# Substitutions in a minibinder against a DUF1987 protein

The target, a DUF1987 domain-containing protein from Bacteroidota: MEELYIPGSDKTFTFNLKPGYIHIQGCSYPSNASVYFKPAHEWVKKYAEHPETVTILDCDFLCCDSSSARELTDLLHTLMKGINMAGKELKVRWRTDDDEDLLALAETIEERLNLRFEYYK

The starting minibinder, 91 residues long: MKKSLKERMESNEKFKELEKKVKKIGLNLYQPVRQMLAANHKISKIKGLSIEEFKKEQKEFLLEDYGDEIEGFDEKLADKVVNLAIEIINQ

Folding the sequences together gives this model.
């Protein structure tokens, strides 16, 4: 499967989508989150049909508003379901840097998806 | 040293009273408050959003998340939850 690079802005995440290693970074608070996330959703949906043996999702965030958080949750749900159906492994890494808001976001997603993240600084 | 979000919720009298009431309709009040803290993430860096605009957005998200799932979770209750969460977050 081909790699996809989606450059971000001061208001949108940068996505580096590689088979087996997905890196998302920056800030996201656009008014049109669903439109912005669409290419990433499409890539992940296709990848999840035939995932690598181990997939790492690396969440390297500075900020994330509610609409972006919902899109991120949906994206992770798609990834998790496809990898689980394939009998493969997903590891989610999440940078907190002792940020209360980032930790609350991570815990919200963990609870909704019944998933455990690996936290790092 | 700042208390954890859980400690702030459990020491707030308005939270304790509302939590008892909404438990009857199946709402775990801890969840929407945590969601609100997550939504407040670096809000000082999010340009153009007044406190009133933030409250309106979060109320709409709560109604989408809980309005059909939990009988009795209406706009009035969503308003109460949003205002309480902001109070707790700012403790």
């Amino acid at each position: 499967m081909e790699e996809l690079y989606i450059p971000g802005s001061d208001k949108t995440f940068t996505f580096n989508l590689k088979p087996g290693y997905i890196h998302i970074q920056g800030c996201s608070y656009p008014s049109n989150a669903s439109v912005y996330f669409k290419p990433a959703h499409e890539w992940v949906k296709k990848y999840a049909e035939h995932p690598e043996t181990v997939t790492i999702l690396d969440c390297d965030f500075l900020c994330c508003d509610s609409s972006s958080a919902r899109e991120l949750t949906d994206l992770l749900h798609t990834l998790m379901k496809g990898i689980n159906m394939a009998g493969k492994e997903l590891k989610v890494r999440w940078r907190t840097d002792d940020d209360e808001d980032l930790l609350a976001l991570a815990e919200t997603i963990e609870e909704r998806l019944n998933l455990r993240f690996e936290y790092y600084k | 040293m700042k208390k954890s979000l859980k400690e702030r919720m459990e020491s707030n009298e308005k939270f304790k009273e509302l939590e008892k009431k909404v438990k009857k309709i199946g709402l775990n009040l801890y969840q929407p408050v945590r969601q609100m803290l997550a939504a407040n993430h670096k809000i000082s860096k999010i340009k153009g959003l007044s406190i009133e605009e933030f409250k309106k957005e979060q109320k709409e998200f709560l109604l989408e998340d809980y309005g059909d799932e939990i009988e009795g979770f209406d706009e009035k209750l969503a308003d109460k939850v949003v205002n309480l969460a902001i109070e707790i977050i700012n403790q």

One side of the target's site is a helix where acidic Glu100, Asp101, Glu107 and Glu111 surround nonpolar Ala104 and Leu105. The other includes Tyr29, the loop from Leu62 to Asp65, and a helix bearing Ser66, Ser67 and Arg70. The binder meets this surface mainly with its third helix.

All structures and binding effects here are computed rather than measured, and may be mistaken. Each variant carries substitutions in the binder and is compared with the parent, the best design so far.

## 1. Ala38 to Leu and Ala39 to Gln

Where does this variant land relative to the parent?

Prediction: Below it. In the parent's third helix, Ala38 rests against target Ala104 and Leu105, while Ala39 grazes target Ser66. The variant cannot be placed reliably. Larger side chains may crowd the interface, though either substitution could be responsible.

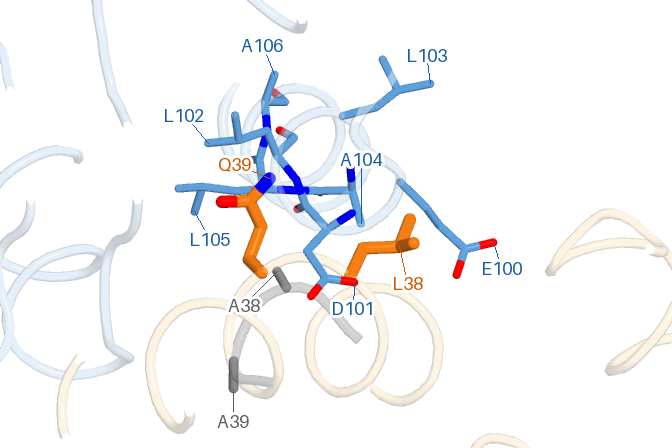
Ala38 to Leu and Ala39 to Gln near target Ala104 and Leu105, with old side chains gray, new ones orange and target residues blue. Throughout, dashed lines are the polar contacts of just the one model drawn; only those that persist from model to model count as bonds in the text.

## 2. Leu37 to Phe and Gln58 to His

Does this pair leave affinity intact?

Prediction: No, modelled affinity drops. Binder Leu37 lies against target Glu100 and Ala104, and Gln58, in the binder's fourth helix, hydrogen-bonds to target Ser66. Rigid rings may fit these spots poorly, but the variant's position is uncertain and the two effects cannot be separated.

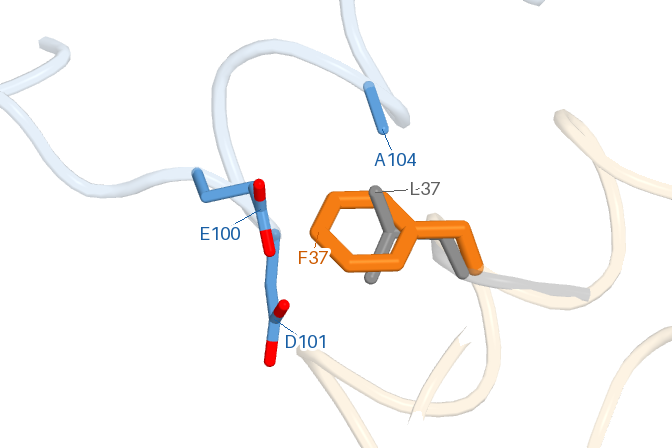
Leu37 to Phe beside target Glu100, Asp101 and Ala104.

## 3. Arg34 to Lys and Lys42 to Trp

Does this variant lose affinity for the target?

Prediction: Yes, a loss is expected. The parent's third helix makes salt bridges from Arg34 to target Glu111 and from Lys42 to target Asp99. Lysine shortens the first side chain and tryptophan removes the second's charge, so both links may suffer. No dependable bound structure emerges.

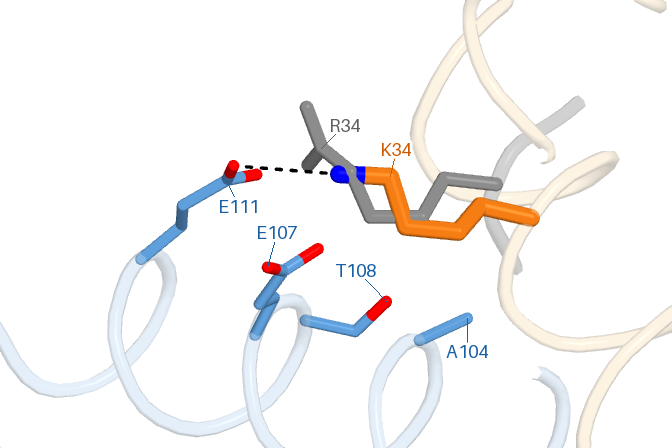
Arg34 to Lys near target Glu107 and Glu111.

## 4. Arg8 to Lys and Lys47 to Gly

Can I order this variant without worrying about losing binding?

Prediction: No, binding is expected to drop. Arg8, in the binder's first helix, pairs with target Glu100, while binder Lys47 only brushes target Tyr29. The new contacts are unresolved; lysine might make a poorer salt bridge, or glycine might loosen the third helix.

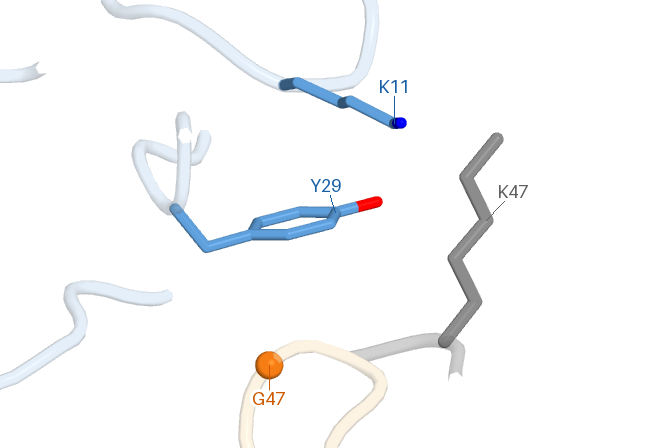
Lys47 to Gly with target Lys11 and Tyr29.

## 5. His41 to Tyr

Where does the tyrosine variant stand against the parent?

Prediction: Below it. Binder His41 hydrogen-bonds to the backbone of target Leu62 and nestles against target Cys63 and Asp101. Tyrosine may be too long for this polar niche, although the variant settles into no clear arrangement that could confirm it.

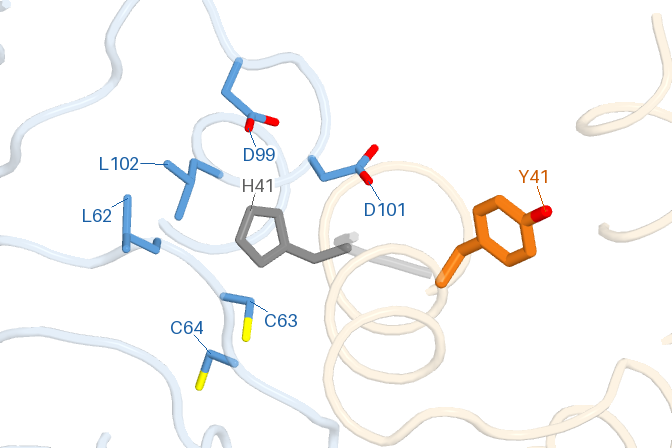
His41 to Tyr among target Leu62, Cys63 and Asp101.

## 6. Arg8 to His

Does histidine here preserve affinity?

Prediction: No, computed affinity falls. Histidine is shorter than arginine and mostly uncharged, so it probably cannot maintain the salt bridge to target Glu100. Where this variant would sit is unclear.

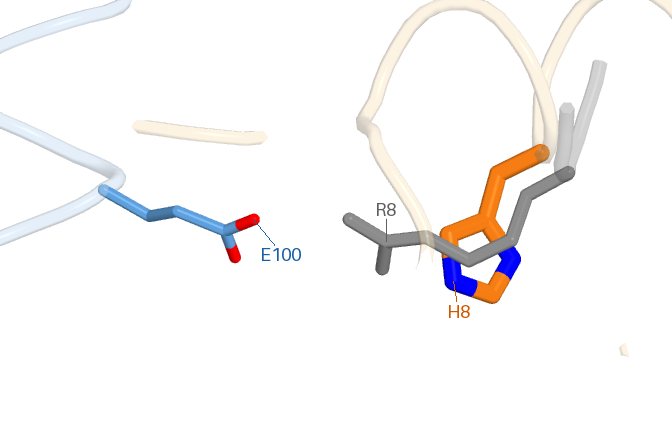
Arg8 to His with target Glu100.

## 7. Arg8 to Lys and Leu37 to Asn

Does this pair cost affinity?

Prediction: Yes, predicted affinity is lower. Both original residues touch target Glu100, and the leucine also covers target Ala104. Polar asparagine is plausibly a poor partner for that alanine, but neither substitution is tested alone and the variant has no trustworthy placement.

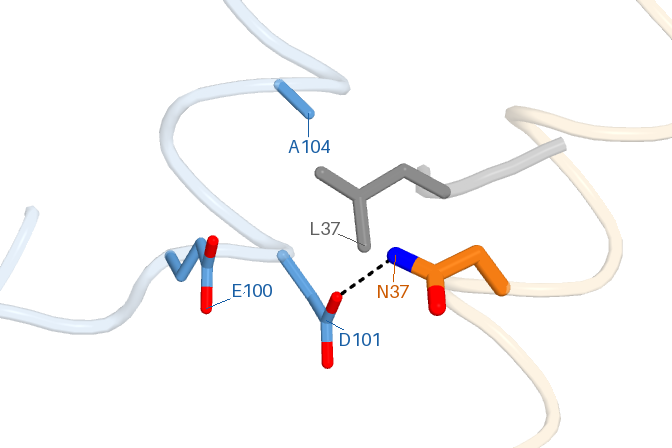
Leu37 to Asn near target Glu100, Asp101 and Ala104.

## 8. Gln58 to Leu

Can I make this substitution without sacrificing binding?

Prediction: Yes, binding is expected to improve. The hydrogen bond to target Ser66 disappears, and leucine finds no lasting contact of its own, so local contacts do not explain the gain.

Elsewhere, binder Gln35 gains a hydrogen bond to target Thr108, and binder Ala39 meets target Asp65, while binder Arg34 and Leu37 lose some packing. This suggests that the third helix settles differently. The variant becomes the parent.

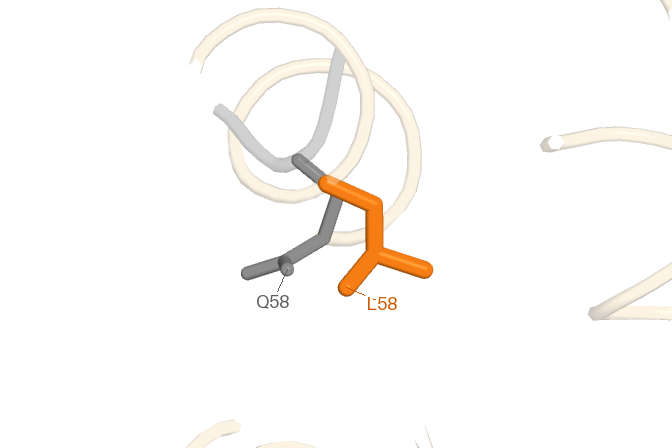
Gln58 to Leu, with no target residue near enough to draw.

## 9. Ala39 to Met

Where does the methionine variant land relative to the new parent?

Prediction: Far below it. Binder Ala39 now sits against target Asp65 and Ser66. A space that accepts a methyl group probably cannot hold methionine's long side chain, and no convincing complex is obtained.

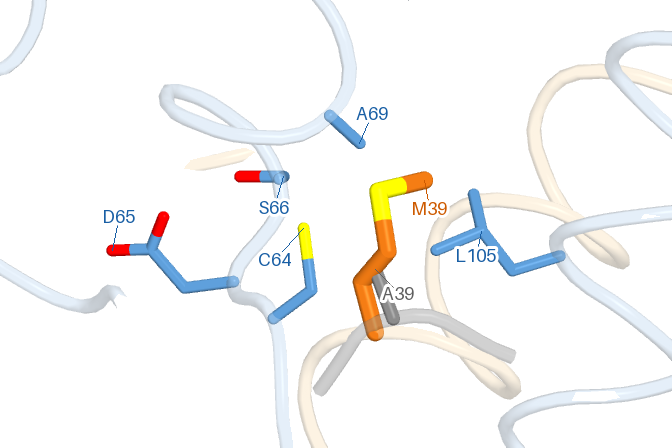
Ala39 to Met near target Cys64, Asp65 and Ser66.

## 10. His41 to Asp

Does aspartate leave affinity intact?

Prediction: No, modelled affinity drops sharply. In this parent, His41 hydrogen-bonds to target Asp101. Aspartate's contacts are unknown, but it would bring a negative charge toward an acidic patch, making repulsion a likely cause.

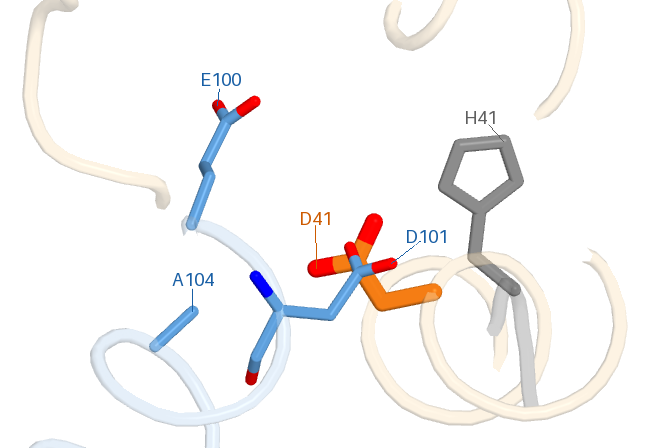
His41 to Asp beside target Glu100 and Asp101.

## 11. Ala38 to Pro

Does the proline variant lose affinity?

Prediction: Yes, the predicted loss is large. Alanine fits against target Ala104 and Leu105, whereas the variant finds no definite seat. Proline lacks the backbone hydrogen that a helix needs, so it may distort the third helix just where it meets the target.

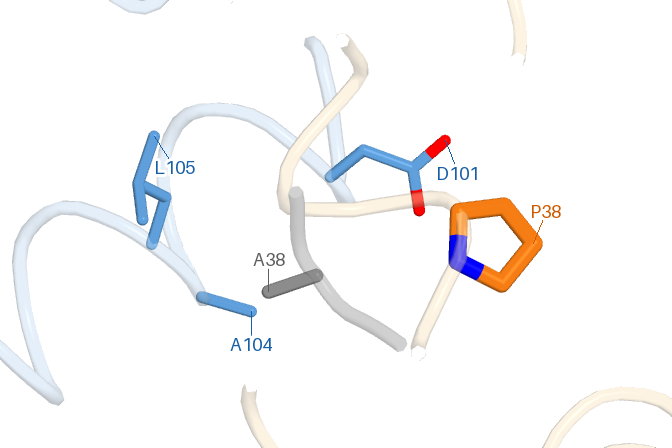
Ala38 to Pro facing target Ala104 and Leu105.

## 12. Arg34 to Lys

Can I order this substitution by itself without risking binding?

Prediction: No, binding is expected to fall steeply. Binder Arg34 now bridges to target Glu107 and Glu111 and leans on target Thr108. Lysine's contacts cannot be assigned. It keeps the charge, so arginine's reach and broad hydrogen-bonding tip appear to matter.

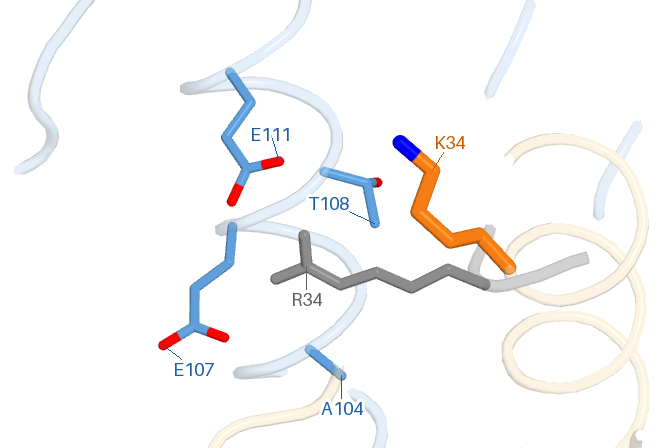
Arg34 to Lys with target Glu107, Thr108 and Glu111.

## 13. Lys42 to Trp

Where does this substitution alone leave the variant?

Prediction: Far below the parent. Binder Lys42 forms a salt bridge with target Asp99 and donates a hydrogen bond to the backbone of target Leu62. A bulky neutral ring is unlikely to do both, and the variant cannot be positioned with confidence.

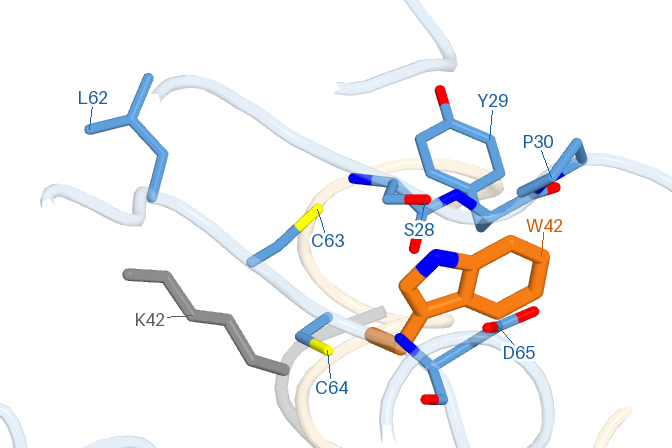
Lys42 to Trp near target Tyr29, Leu62 and Cys63.

## 14. Arg34 to Met

Does affinity survive methionine here?

Prediction: No, computed affinity declines. Methionine cannot form arginine's salt bridges to target Glu107 and Glu111. The setback is smaller than with lysine, again suggesting that charge is only part of the story. Without a reliable structure for either variant, that difference remains unexplained.

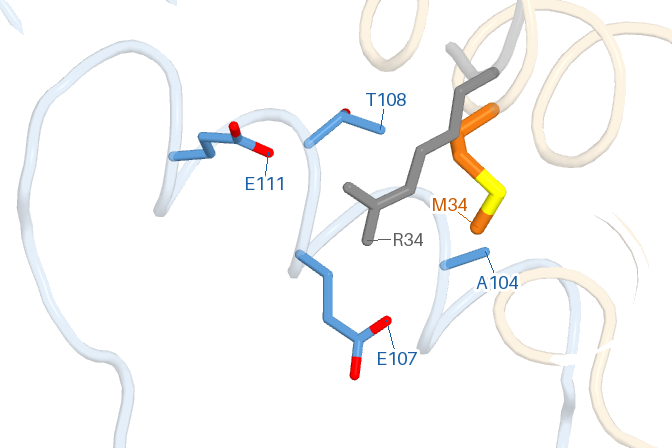
Arg34 to Met with target Glu107, Thr108 and Glu111.

## 15. Asn40 to Ser and Lys42 to Asn

Does this variant give up affinity?

Prediction: Yes, predicted affinity is much lower. Binder Asn40 hydrogen-bonds to target Ser66, and binder Lys42 reaches target Asp99 and Leu62. Both replacements are shorter, and their contacts are undetermined. Losing lysine's charge would fit the tryptophan result, though serine may contribute.

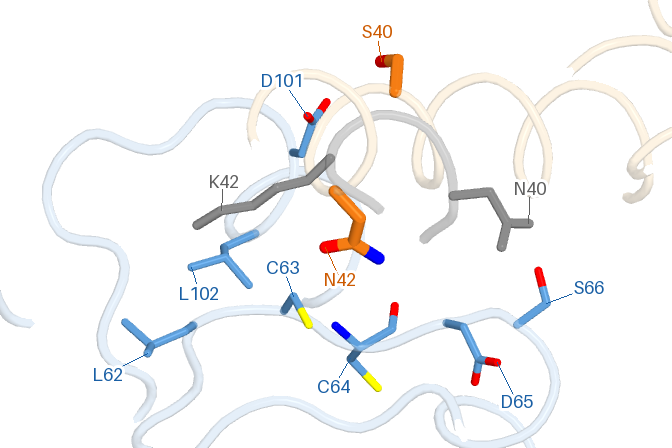
Asn40 to Ser and Lys42 to Asn near target Leu62, Ser66 and Asp101.

## 16. Lys6 to Arg and Asp65 to Arg

Can I order this pair and count on keeping binding?

Prediction: No, a large drop is expected. Lys6, in the binder's first helix, hardly reaches target Glu111, while Asp65, in its fourth, pairs with target Arg70. Turning that attraction into repulsion is the likelier cause, but the substitutions are not separated and the bound geometry is uncertain.

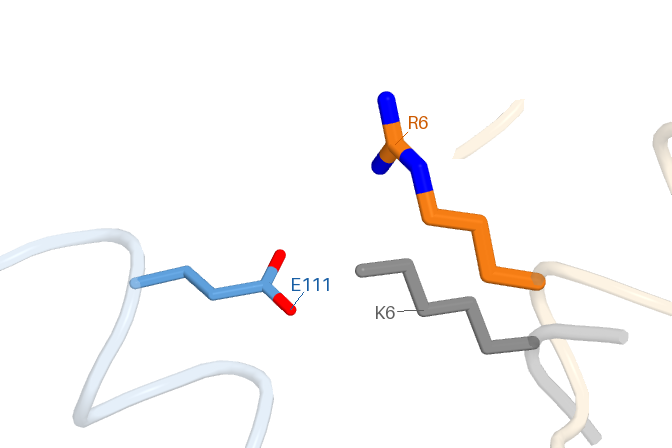
Lys6 to Arg with target Glu111.

## 17. Gln31 to Glu and Gln35 to Leu

Where does this variant land relative to the parent?

Prediction: Above it. In the binder's third helix, position 31 trades a hydrogen bond to target Glu111 for a salt bridge with target Arg112. Position 35 gives up its hydrogen bond to target Thr108 and its contact with target Leu105, and the leucine lies against target Ala69 and Thr108.

Charge pairing, nonpolar packing or both could account for the gain. Both substitutions join Leu58 in the new parent.

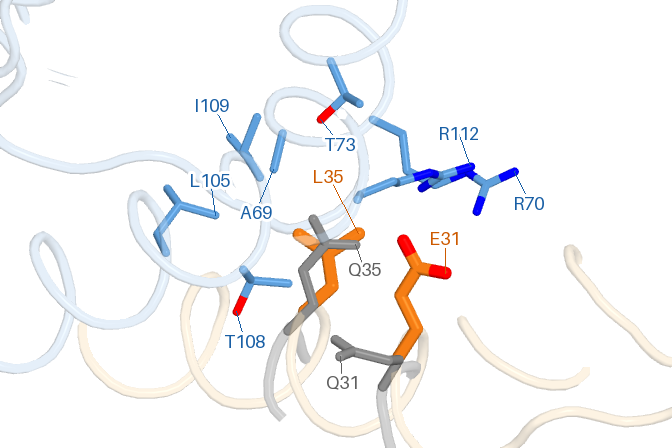
Gln31 to Glu and Gln35 to Leu with target Ala69, Thr108 and Arg112.

## 18. Ala39 to Gly and Phe61 to Lys

Does this pair leave affinity unchanged?

Prediction: No, modelled affinity increases greatly. Where alanine presses on target Asp65 and Ser66, glycine only skims target Cys64 and Asp65. In the fourth helix, phenylalanine's packing against target Ser66 and Arg70 gives way to a lysine hydrogen bond with target Ser67, despite the like charge of Arg70 nearby.

Binder Lys6, Leu35 and Asn40 gain packing against target Glu111, Ser66 and Asp65, respectively. Some contacts vanish, including the hydrogen bond from binder His41 to target Asp101. Removing a methyl group may let the helix sit more snugly, but neither substitution can be credited alone. Both are carried forward.

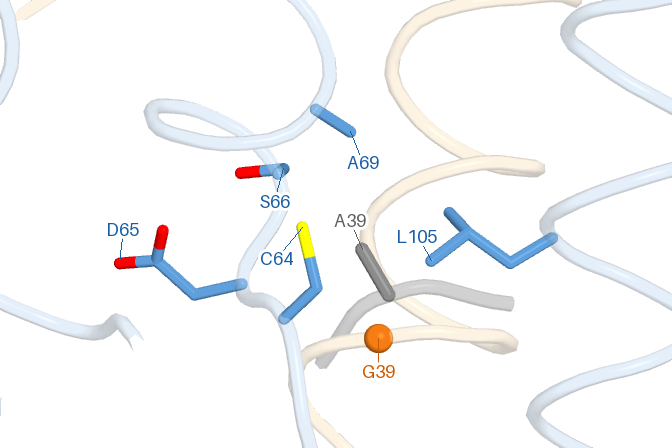
Ala39 to Gly near target Cys64, Asp65 and Ser66.

## 19. Leu37 to Ile

Does the isoleucine variant lose affinity?

Prediction: Yes, predicted affinity falls, and the parent is kept. Both side chains make only glancing contact with target Asp101, so the contacts offer no explanation. Isoleucine branches close to the backbone and may suit the helix less well.

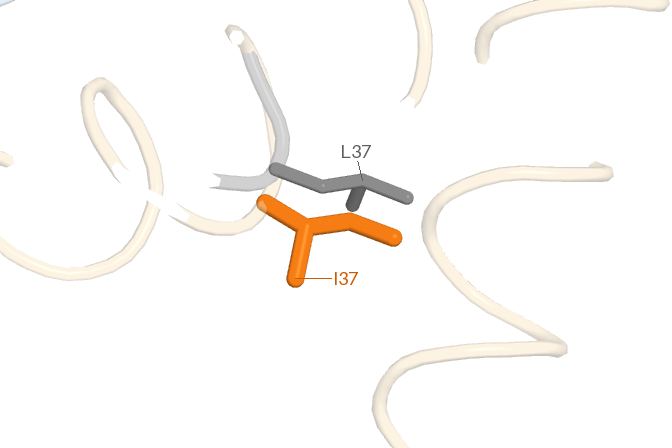
Leu37 to Ile, with no target residue close enough to show.

## What this target wants from a binder

The best design combines Gln31 to Glu, Gln35 to Leu, Ala39 to Gly, Gln58 to Leu and Phe61 to Lys. Its interface is modelled with confidence, and it is predicted to bind far better than the starting design.

Its sequence: MKKSLKERMESNEKFKELEKKVKKIGLNLYEPVRLMLAGNHKISKIKGLSIEEFKKELKEKLLEDYGDEIEGFDEKLADKVVNLAIEIINQ

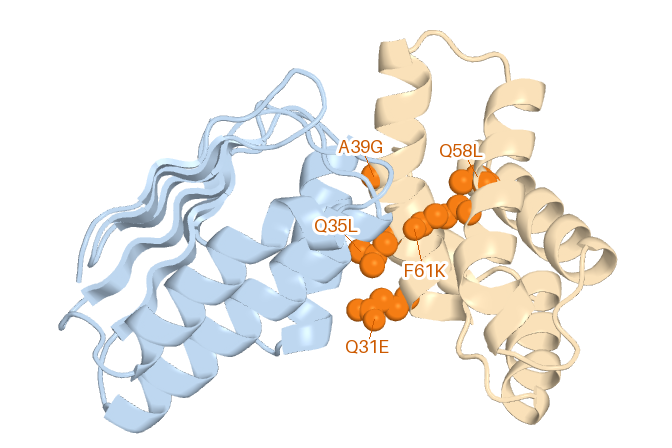
The final complex, with the target pale blue, the binder pale orange and the substituted side chains as orange spheres.

The predictions favor a third helix with well-matched charges: binder Arg34 against target Glu111 and Thr108, and binder Lys42 against target Asp99 and the Leu62 backbone. Further salt bridges join binder Lys6, Glu31, Lys45 and Asp65 to target Glu111, Arg112, Asp101 and Arg70, respectively.

In the middle of that helix they favor small residues, with Ala38 facing target Ala104 and Leu105, and glycine or alanine at 39. Nonpolar Leu35 and hydrogen-bonding Asn40 flank them. On the fourth helix they favor leucine at 58, apparently indirectly, and lysine at 61. The support for Lys61 is shared with Gly39, as that for Leu35 is with Glu31.

The predictions argue against bulk at binder positions 38 and 39, proline at 38, and replacing Arg34 or Lys42, even with the charge-preserving lysine at 34. They also favor keeping Arg8, Leu37 and His41 over the alternatives tried, and probably an acidic side chain at binder position 65.